# Side-chain choices in a nanobody against a VPS37 protein

The target is a VPS37 C-terminal domain-containing protein from Caenorhabditis.

Target sequence: MATQLEAMHMELARMDQELADLEVQLVDAHNDFDEFVGDFIDRGLPIQEGDFPDFLEHVDRIITLKERQNALEDRKAALERRVSDSCLVSPCPRLF

Starting nanobody, numbered sequentially along its chain: QVQLQESGGGLVQAGGSLRLSCAASGSLSNVLYMGWYRQAPGKQRELVAAITSRGVTKYANSVKGRFTISRDNAANTVYLQMNSLKPEDTAVYYCNVLRASVSRELEQYWGQGTQVTVSS

In silico complex, binder last:
């Protein structure tokens, strides 16, 4: 139905905005890690056991954002297929 | 499991150049950085150059402008080009890879080290 298709397109637009927001956050997380590595080098200290929590904080942030991005990409692809299938079934009947 | 093989160390006169190589065997995923440390006798091991997962290079102030880190992703190899070498660069140089496992644990891999000696 046209109203359901309109709702699907609105949800796709919301997903696109969320993906854009996630990409900004992911870039920020990577930039913060790069700076952290640079600060670490500038101090001249080797990685010690006491440094692991700070490294892991950056790792967790990056991986969590990548997981959310991948999951949203998968959900978007699934919804895009539903939109396409709705067109093929109605009002675009298959003739072949 | 990742294993690191280092090469390129040796004896060189001041002002000379050396190129260190570190080849990683095995699968490298979720690499946070690849880098080079060095340790002179009686000193702490220090990180002198790193290349992050997105290809950003970072250098200790003491080597900036003289050393260049690079990576060949196809060969899983990191390089350290060392130019304008000074006696104070004399140290054992270690290749280091830091990655995160799928369970979000840090994994560090080290080479055995290669001696760089710069004579005056």
């Amino acid at each position: 139905m046209a109203t359901q298709l309109e709702a699907m397109h609105m949800e796709l637009a919301r997903m696109d905005q969320e993906l854009a927001d996630l990409e900004v956050q992911l870039v920020d997380a990577h930039n913060d890690f790069d700076e952290f590595v640079g600060d670490f080098i500038d101090r001249g200290l080797p990685i010690q056991e006491g440094d692991f929590p700070d490294f892991l904080e950056h790792v967790d942030r990056i991986i969590t954002l990548k997981e959310r991005q991948n999951a949203l990409e998968d959900r978007k692809a699934a919804l895009e297929r539903r939109v396409s299938d709705s067109c093929l079934v109605s009002p675009c009947p298959r003739l072949f | 499991q990742v294993q690191l093989q280092e090469s390129g160390g040796g004896l060189v006169q001041a002002g000379g150049s050396l190129r260190l190589s570190c080849a990683a065997s095995g699968s490298l995923s979720n690499v946070l950085y690849m880098g080079w440390y060095r340790q002179a006798p009686g000193k702490q091991r220090e990180l002198v150059a790193a290349i992050t997962s997105r290809g950003v290079t970072k250098y200790a102030n003491s080597v900036k402008g003289r050393f260049t880190i690079s990576r060949d992703n196809a060969a899983n190899t990191v390089y350290l080009q060392m130019n304008s070498l000074k006696p104070e660069d004399t140290a054992v140089y270690y290749c280091n890879v830091l990655r995160a496992s799928v369970s979000r644990e840090l994994e560090q891999y080290w080479g055995q080290g290669t001696q760089v000696t710069v004579s005056s």

Every structure and every effect on binding described here is computed rather than measured.

## CDR1 and the target's helices

Problem 1. Should we expect L32Y in the binder to leave binding intact, or change it?

Solution. The prediction is a change for the better. In CDR1, L32 rests against the target's F33 and V59. Tyrosine keeps both and also reaches I63, so its larger ring probably covers this hydrophobic patch more fully. Elsewhere, binder Y33 picks up target V37, and binder R54 gains a hydrogen bond to target N31 and a salt bridge to D34. This variant becomes the working design.

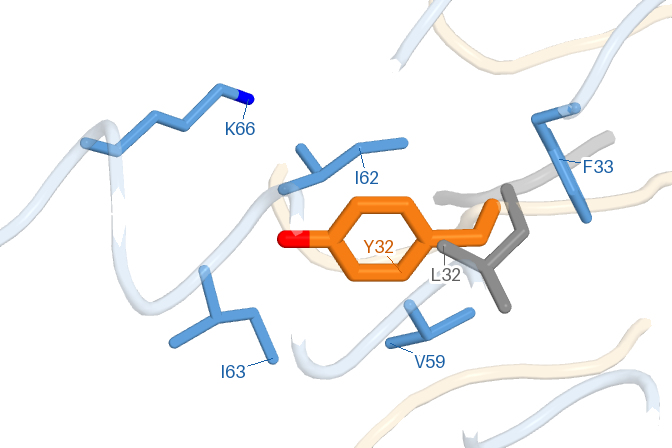
L32Y near F33, V59 and I63, with the old side chain in gray, the new one in orange and the target's residues in blue. Here and below, any dashes link polar atoms that lie close in one sampled model; the description keeps to bonds found in a majority of the models.

## Around the acidic side chains

Problem 2. What does Y33F/R104N do to binding?

Solution. It is predicted to weaken it. Binder R104, in CDR3, forms salt bridges with the target's D60 and E67, hydrogen-bonds to T64 and lies against I63. Asparagine is short and uncharged, while Y33F removes a hydroxyl from the CDR1 ring touching target V37 and I47. The variant cannot be placed reliably on the target, so its contacts are unknown. The working design stays.

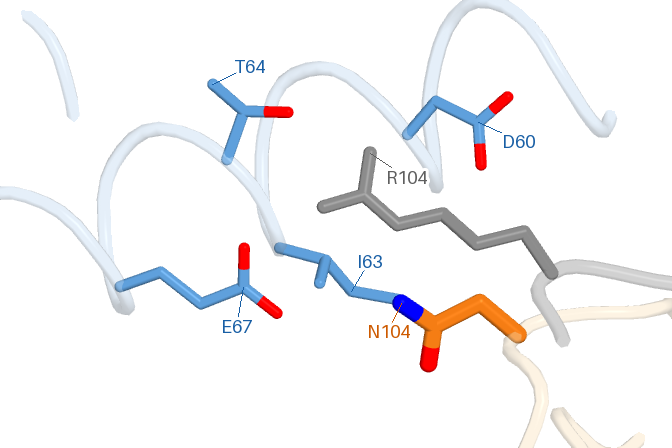
R104N beside the target's D60, I63, T64 and E67.

Problem 3. Is R54Y/R104W predicted to improve on the working design?

Solution. No, it is a large step backward. Binder R54, in CDR2, meets the target's H30, N31 and D34. Both substitutions replace a positive charge facing acidic residues with a bulky ring, which may explain the loss, though no dependable pose emerges to check this.

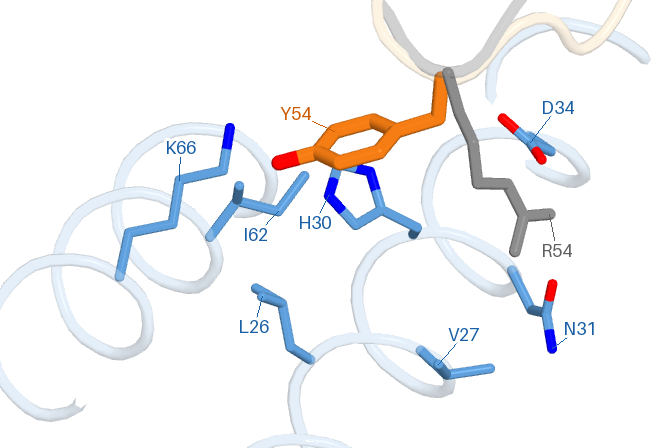
R54Y, laid onto the earlier design's pose, near the target's H30, N31 and D34.

Problem 4. Does R54N/R104L make this a better binder?

Solution. No, a much worse one by prediction, again with an uncertain pose. The same two arginines give way to smaller side chains, and neither can form a salt bridge. Lost charge therefore seems a likelier common cause than bulk, though this round cannot separate the two positions.

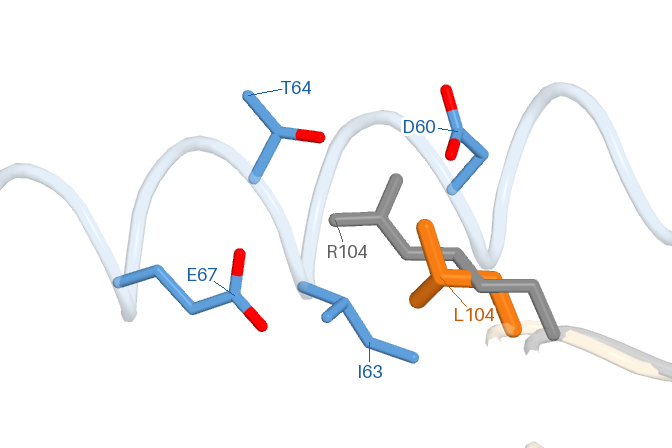
R104L near the target's D60, T64 and E67.

Problem 5. Should we expect Y32L/R104L to preserve binding, or alter it?

Solution. Expect it to change for the worse. Y32L undoes the first round's gain, and leucine at binder position 104 offers no charge to the target's D60 and E67. Both plausibly contribute, but the modelled complex is too uncertain to show how.

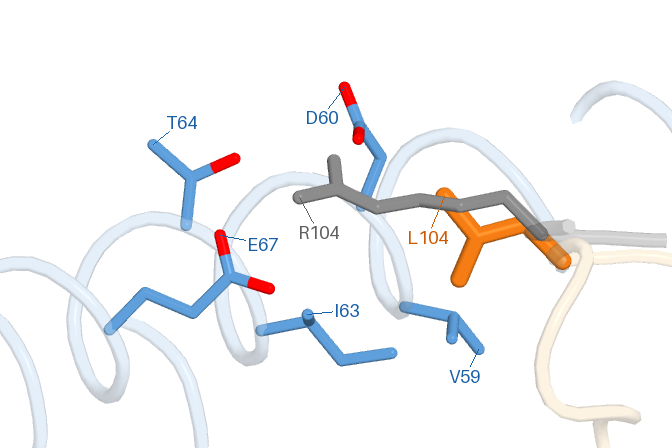
R104L with the target's V59, D60, I63 and E67.

Problem 6. What does Y32N/R104Q do to binding?

Solution. It greatly weakens predicted binding and leaves no trustworthy pose. Asparagine is probably too small and polar for the target's F33, V59 and I63. Glutamine can hydrogen-bond but cannot replace arginine's salt bridges. The working design still carries only L32Y.

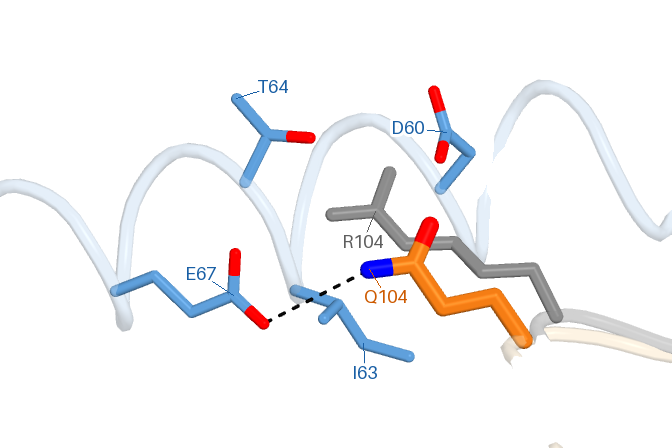
R104Q alongside the target's D60, I63, T64 and E67.

## The hydrophobic face and its rim

Problem 7. Is V56P/L98S predicted to be an improvement?

Solution. No, it is a major setback, with no clear placement on the target. Binder L98, in CDR3, sits against the target's F52 and F55, and serine offers those rings little nonpolar surface. Proline may also distort CDR2, where binder V56 touches target D34. Either could be responsible.

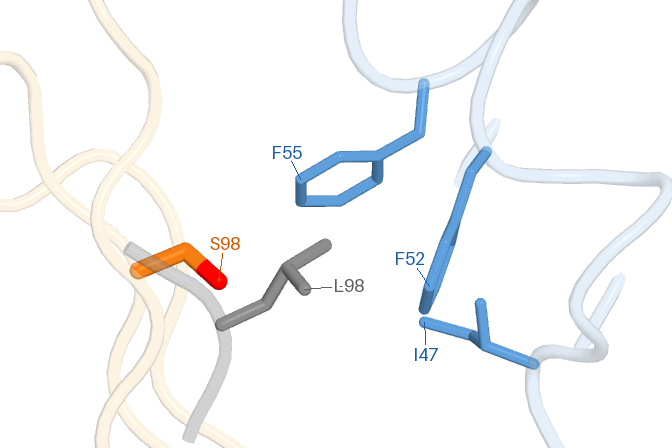
L98S near the target's I47, F52 and F55.

Problem 8. Does A100V/L106I make this a better binder?

Solution. Yes, a far better one in the model. In CDR3, A100 only grazes the target's V59 and I63, whereas valine settles against L56 and V59. At binder position 106, isoleucine keeps target F52, F55 and L56 but gives up V59. Binder L98 also reaches target I47, while binder R104 loses its hydrogen bond to target T64. The pair probably fits this hydrophobic face more snugly, and both substitutions are carried forward.

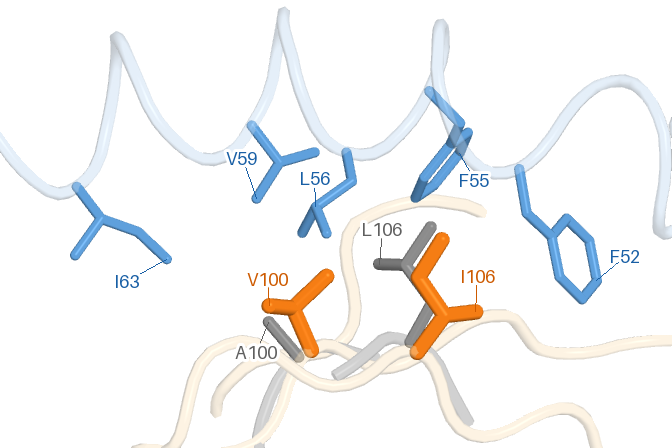
A100V and L106I with the target's F52, F55, L56 and V59.

Problem 9. Should we expect V56L/Y59S/V102A to leave binding as it is, or change it?

Solution. It should change for the better. The substituted sites explain little: binder position 56 still touches target D34, position 59 still only brushes target I41, and position 102 has no stable contact either way.

The differences lie in the surroundings. The binder's framework L47 now meets the target's loop residue G44, including through a hydrogen bond between backbones. Binder K58 trades contact with target G38 for a salt bridge to D42. A small shift in seating may account for the gain, and all three substitutions join the working design.

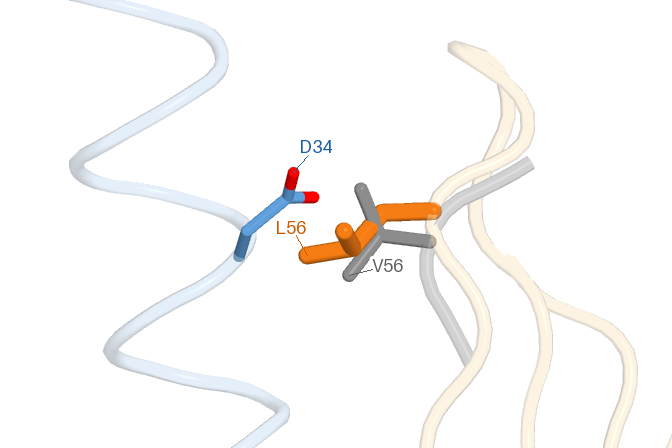
V56L next to the target's D34.

Problem 10. What does Y33D do to binding?

Solution. Nothing notable; predicted binding holds steady. Binder Y33 now touches the target's V37, I47 and F55, and aspartate keeps only F55. Binder K58 and framework N61 gain contacts with target D42, including a backbone hydrogen bond from N61, which may offset the loss. The ring appears dispensable here, but the working design keeps it.

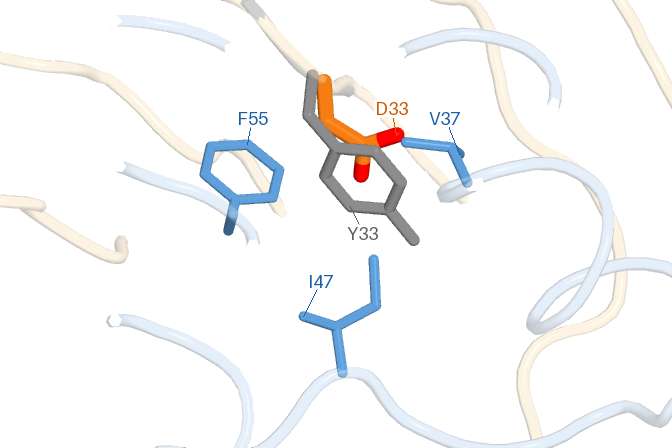
Y33D near the target's V37, I47 and F55.

## Charge and shape across the CDRs

Problem 11. Is R54N/I106R predicted to beat the working design?

Solution. No, it is a step backward. Binder N54 keeps target H30 but loses the bonds to N31 and D34. Arginine at binder position 106 gains a salt bridge to target E49 and retains F52, but leaves F55 and L56. Binder Q108 also loses target F52. The new charge pair apparently does not repay the combined losses.

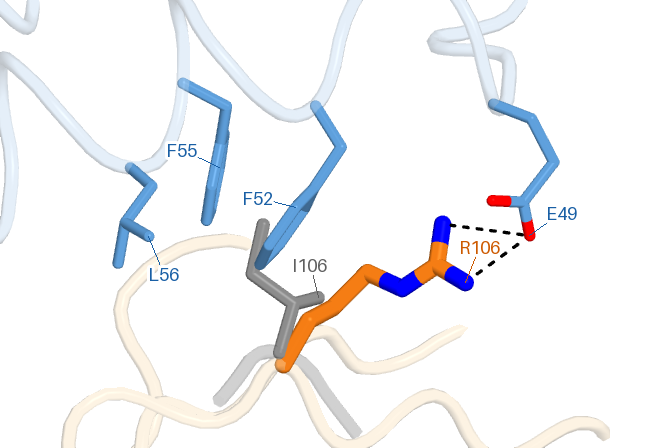
I106R with the target's E49, F52, F55 and L56.

Problem 12. Does R104K make this a better binder?

Solution. No, it is predicted to be about the same. Lysine keeps the salt bridge to target D60 while giving up E67 and I63. Every uncharged replacement so far belongs to a poorer variant, so a positive charge near D60 may be what matters most. The working design retains arginine.

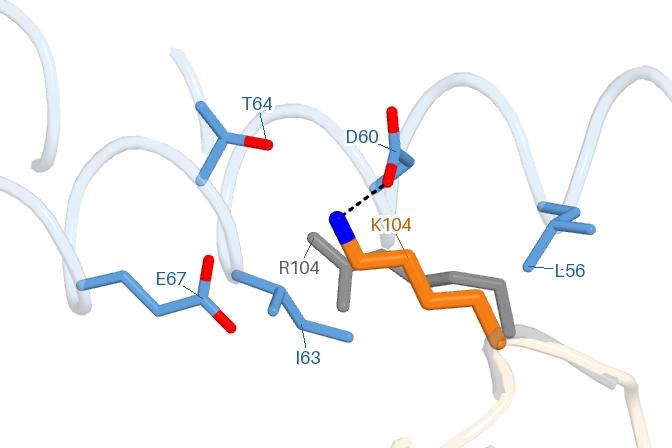
R104K near the target's D60, I63 and E67.

Problem 13. Should we expect Y32T/R54K to leave binding intact, or change it?

Solution. The model points to a change for the worse. Threonine at binder position 32 reaches only target V59, losing F33 and I63. Binder K54 touches target H30 but, despite its charge, makes neither of arginine's bonds to N31 and D34. Reduced hydrophobic cover is a plausible cause, though it is not tested alone.

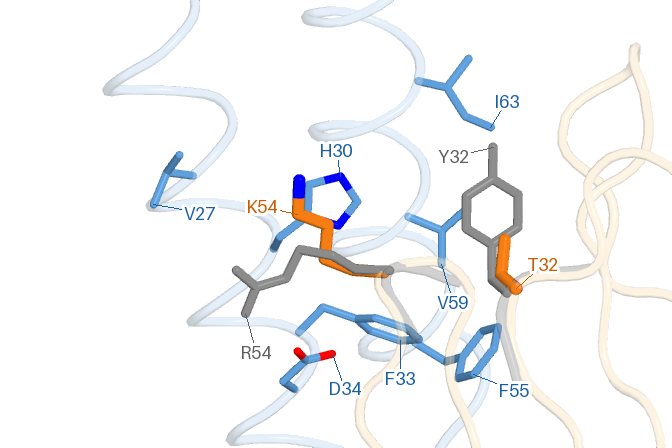
Y32T and R54K with the target's H30, F33, D34, V59 and I63.

Problem 14. What does Y32D/I106R do to binding?

Solution. It weakens predicted binding sharply, and no convincing pose is found. Both substitutions put charges on hydrophobic target surface: aspartate by F33, V59 and I63, and arginine by F52, F55 and L56. Stripping water from such charges is costly, which could explain the result.

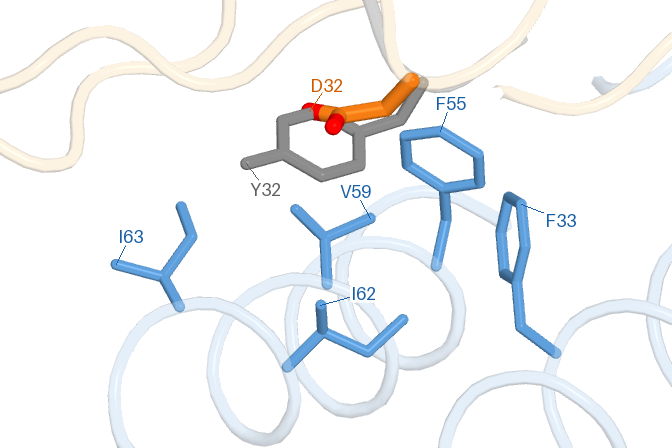
Y32D near the target's F33, V59 and I63.

Problem 15. Is Y32R/L98F predicted to improve on the working design?

Solution. No, it falls far behind. Arginine brings a charge to the nonpolar patch that binder Y32 covers, and phenylalanine may crowd the target's F52 and F55 where leucine fits. With the pose unresolved, both explanations are tentative. The working design remains that of round 9.

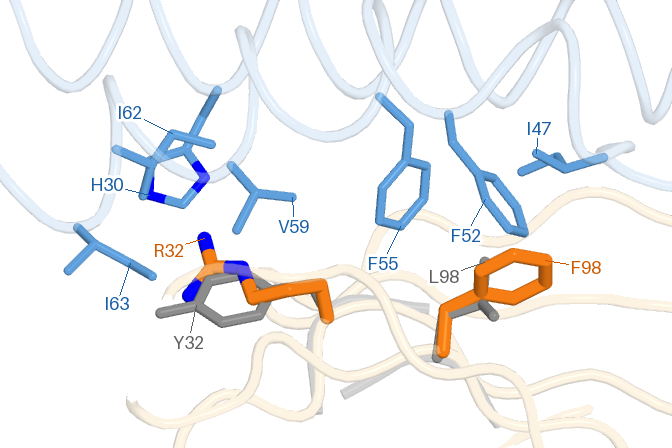
Y32R and L98F among the target's F52, F55, V59 and I63.

## The edges near target H30 and I63

Problem 16. Does R54H/S101T make this a better binder?

Solution. Yes, the model says it does. Binder H54 keeps target H30 while losing the bonds to N31 and D34. In CDR3, S101 has no lasting contact, and threonine just skims target I63. Binder L56 gains target V37, and binder N61 gains target D42.

These small gains do not clearly explain the improvement. They do come without R54's salt bridge, so that bond is evidently not essential, and its loss alone may not explain the earlier setbacks. Both substitutions are kept.

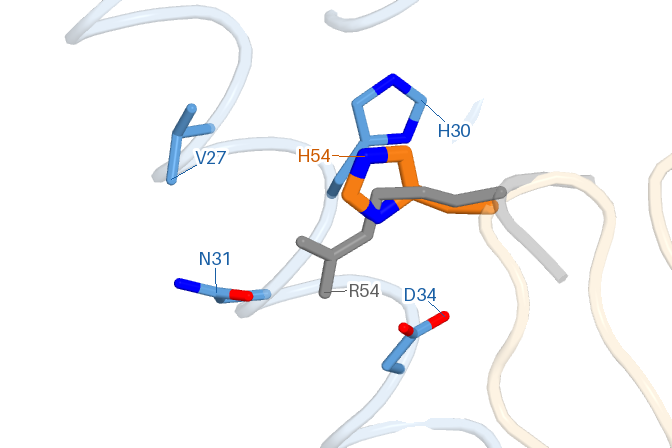
R54H beside the target's H30, N31 and D34.

Problem 17. Should we expect Y32L/H54N/L56V to maintain binding, or change it?

Solution. Expect a large change for the worse. Binder L32 loses target I63, and binder V56 loses target V37, although binder N54 adds a hydrogen bond to target H30. Binder Y33 also slips off target V37, and binder L47 off target F40 and G44. Thinner packing across the interface probably outweighs the one new bond.

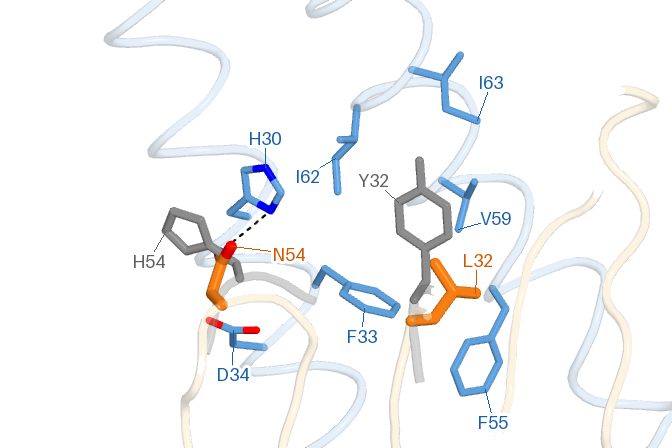
Y32L and H54N with the target's H30, F33, V59 and I63.

Problem 18. What does V100L/R104V do to binding?

Solution. It is predicted to weaken it considerably. Binder V100 by now touches the target's F55, L56, V59 and I63, and leucine, though larger, keeps only L56 and V59. Binder V104 scarcely reaches target L56 and D60, forfeiting both salt bridges and a regained hydrogen bond to T64. Binder Y32 and I106 pick up target F55, but that appears too little to compensate. Neither substitution is kept.

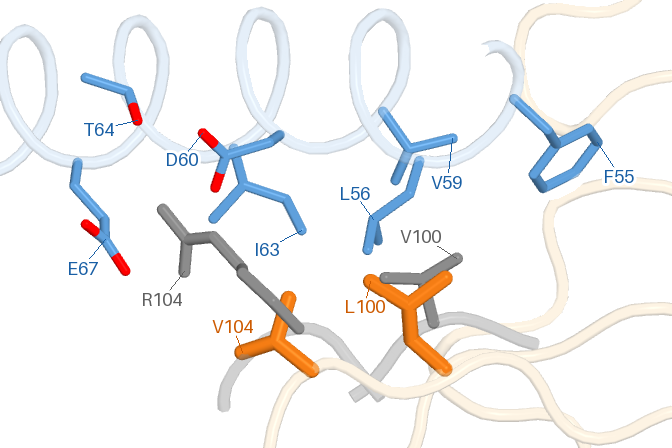
V100L and R104V near the target's F55, V59, D60, I63 and E67.

## What the target wants

The best design is that of round 16. It carries L32Y/R54H/V56L/Y59S/A100V/S101T/V102A/L106I and is predicted to bind far better than the start, with a confidently modelled interface.

Its sequence: QVQLQESGGGLVQAGGSLRLSCAASGSLSNVYYMGWYRQAPGKQRELVAAITSHGLTKSANSVKGRFTISRDNAANTVYLQMNSLKPEDTAVYYCNVLRVTASREIEQYWGQGTQVTVSS

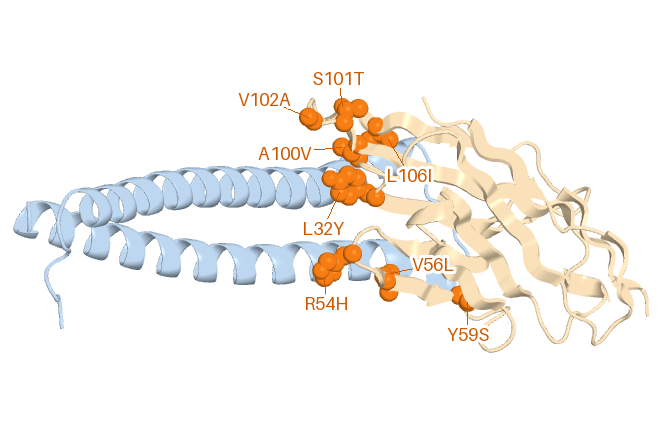
The whole final complex, with the target in pale blue, the binder in pale orange and the side chains that differ from the start as orange spheres.

The predictions favor close nonpolar cover of the target's helices. Tyrosine at binder position 32 spans target F33, V59 and I63, and is the only gain traced to a single substitution. Binder L98, V100 and I106 supply medium-sized aliphatic side chains for the face formed by target F52, F55, L56 and V59. Beside that face, binder position 104 is best kept positive, with arginine or lysine reaching target D60.

On the other flank, the favored design sets binder H54 against target H30 and binder L56 against target D34 and V37. Binder L47 meets the target's loop at G44, and binder K58 pairs with target D42, though neither is varied. Binder position 33 tolerates aspartate.

The predictions argue against small or charged residues at binder position 32, serine at 98, arginine at 106, proline at 56 and uncharged residues at 104. Extra bulk at 98 or 100 also looks unpromising. These warnings come mostly from combined substitutions, so each is an inference.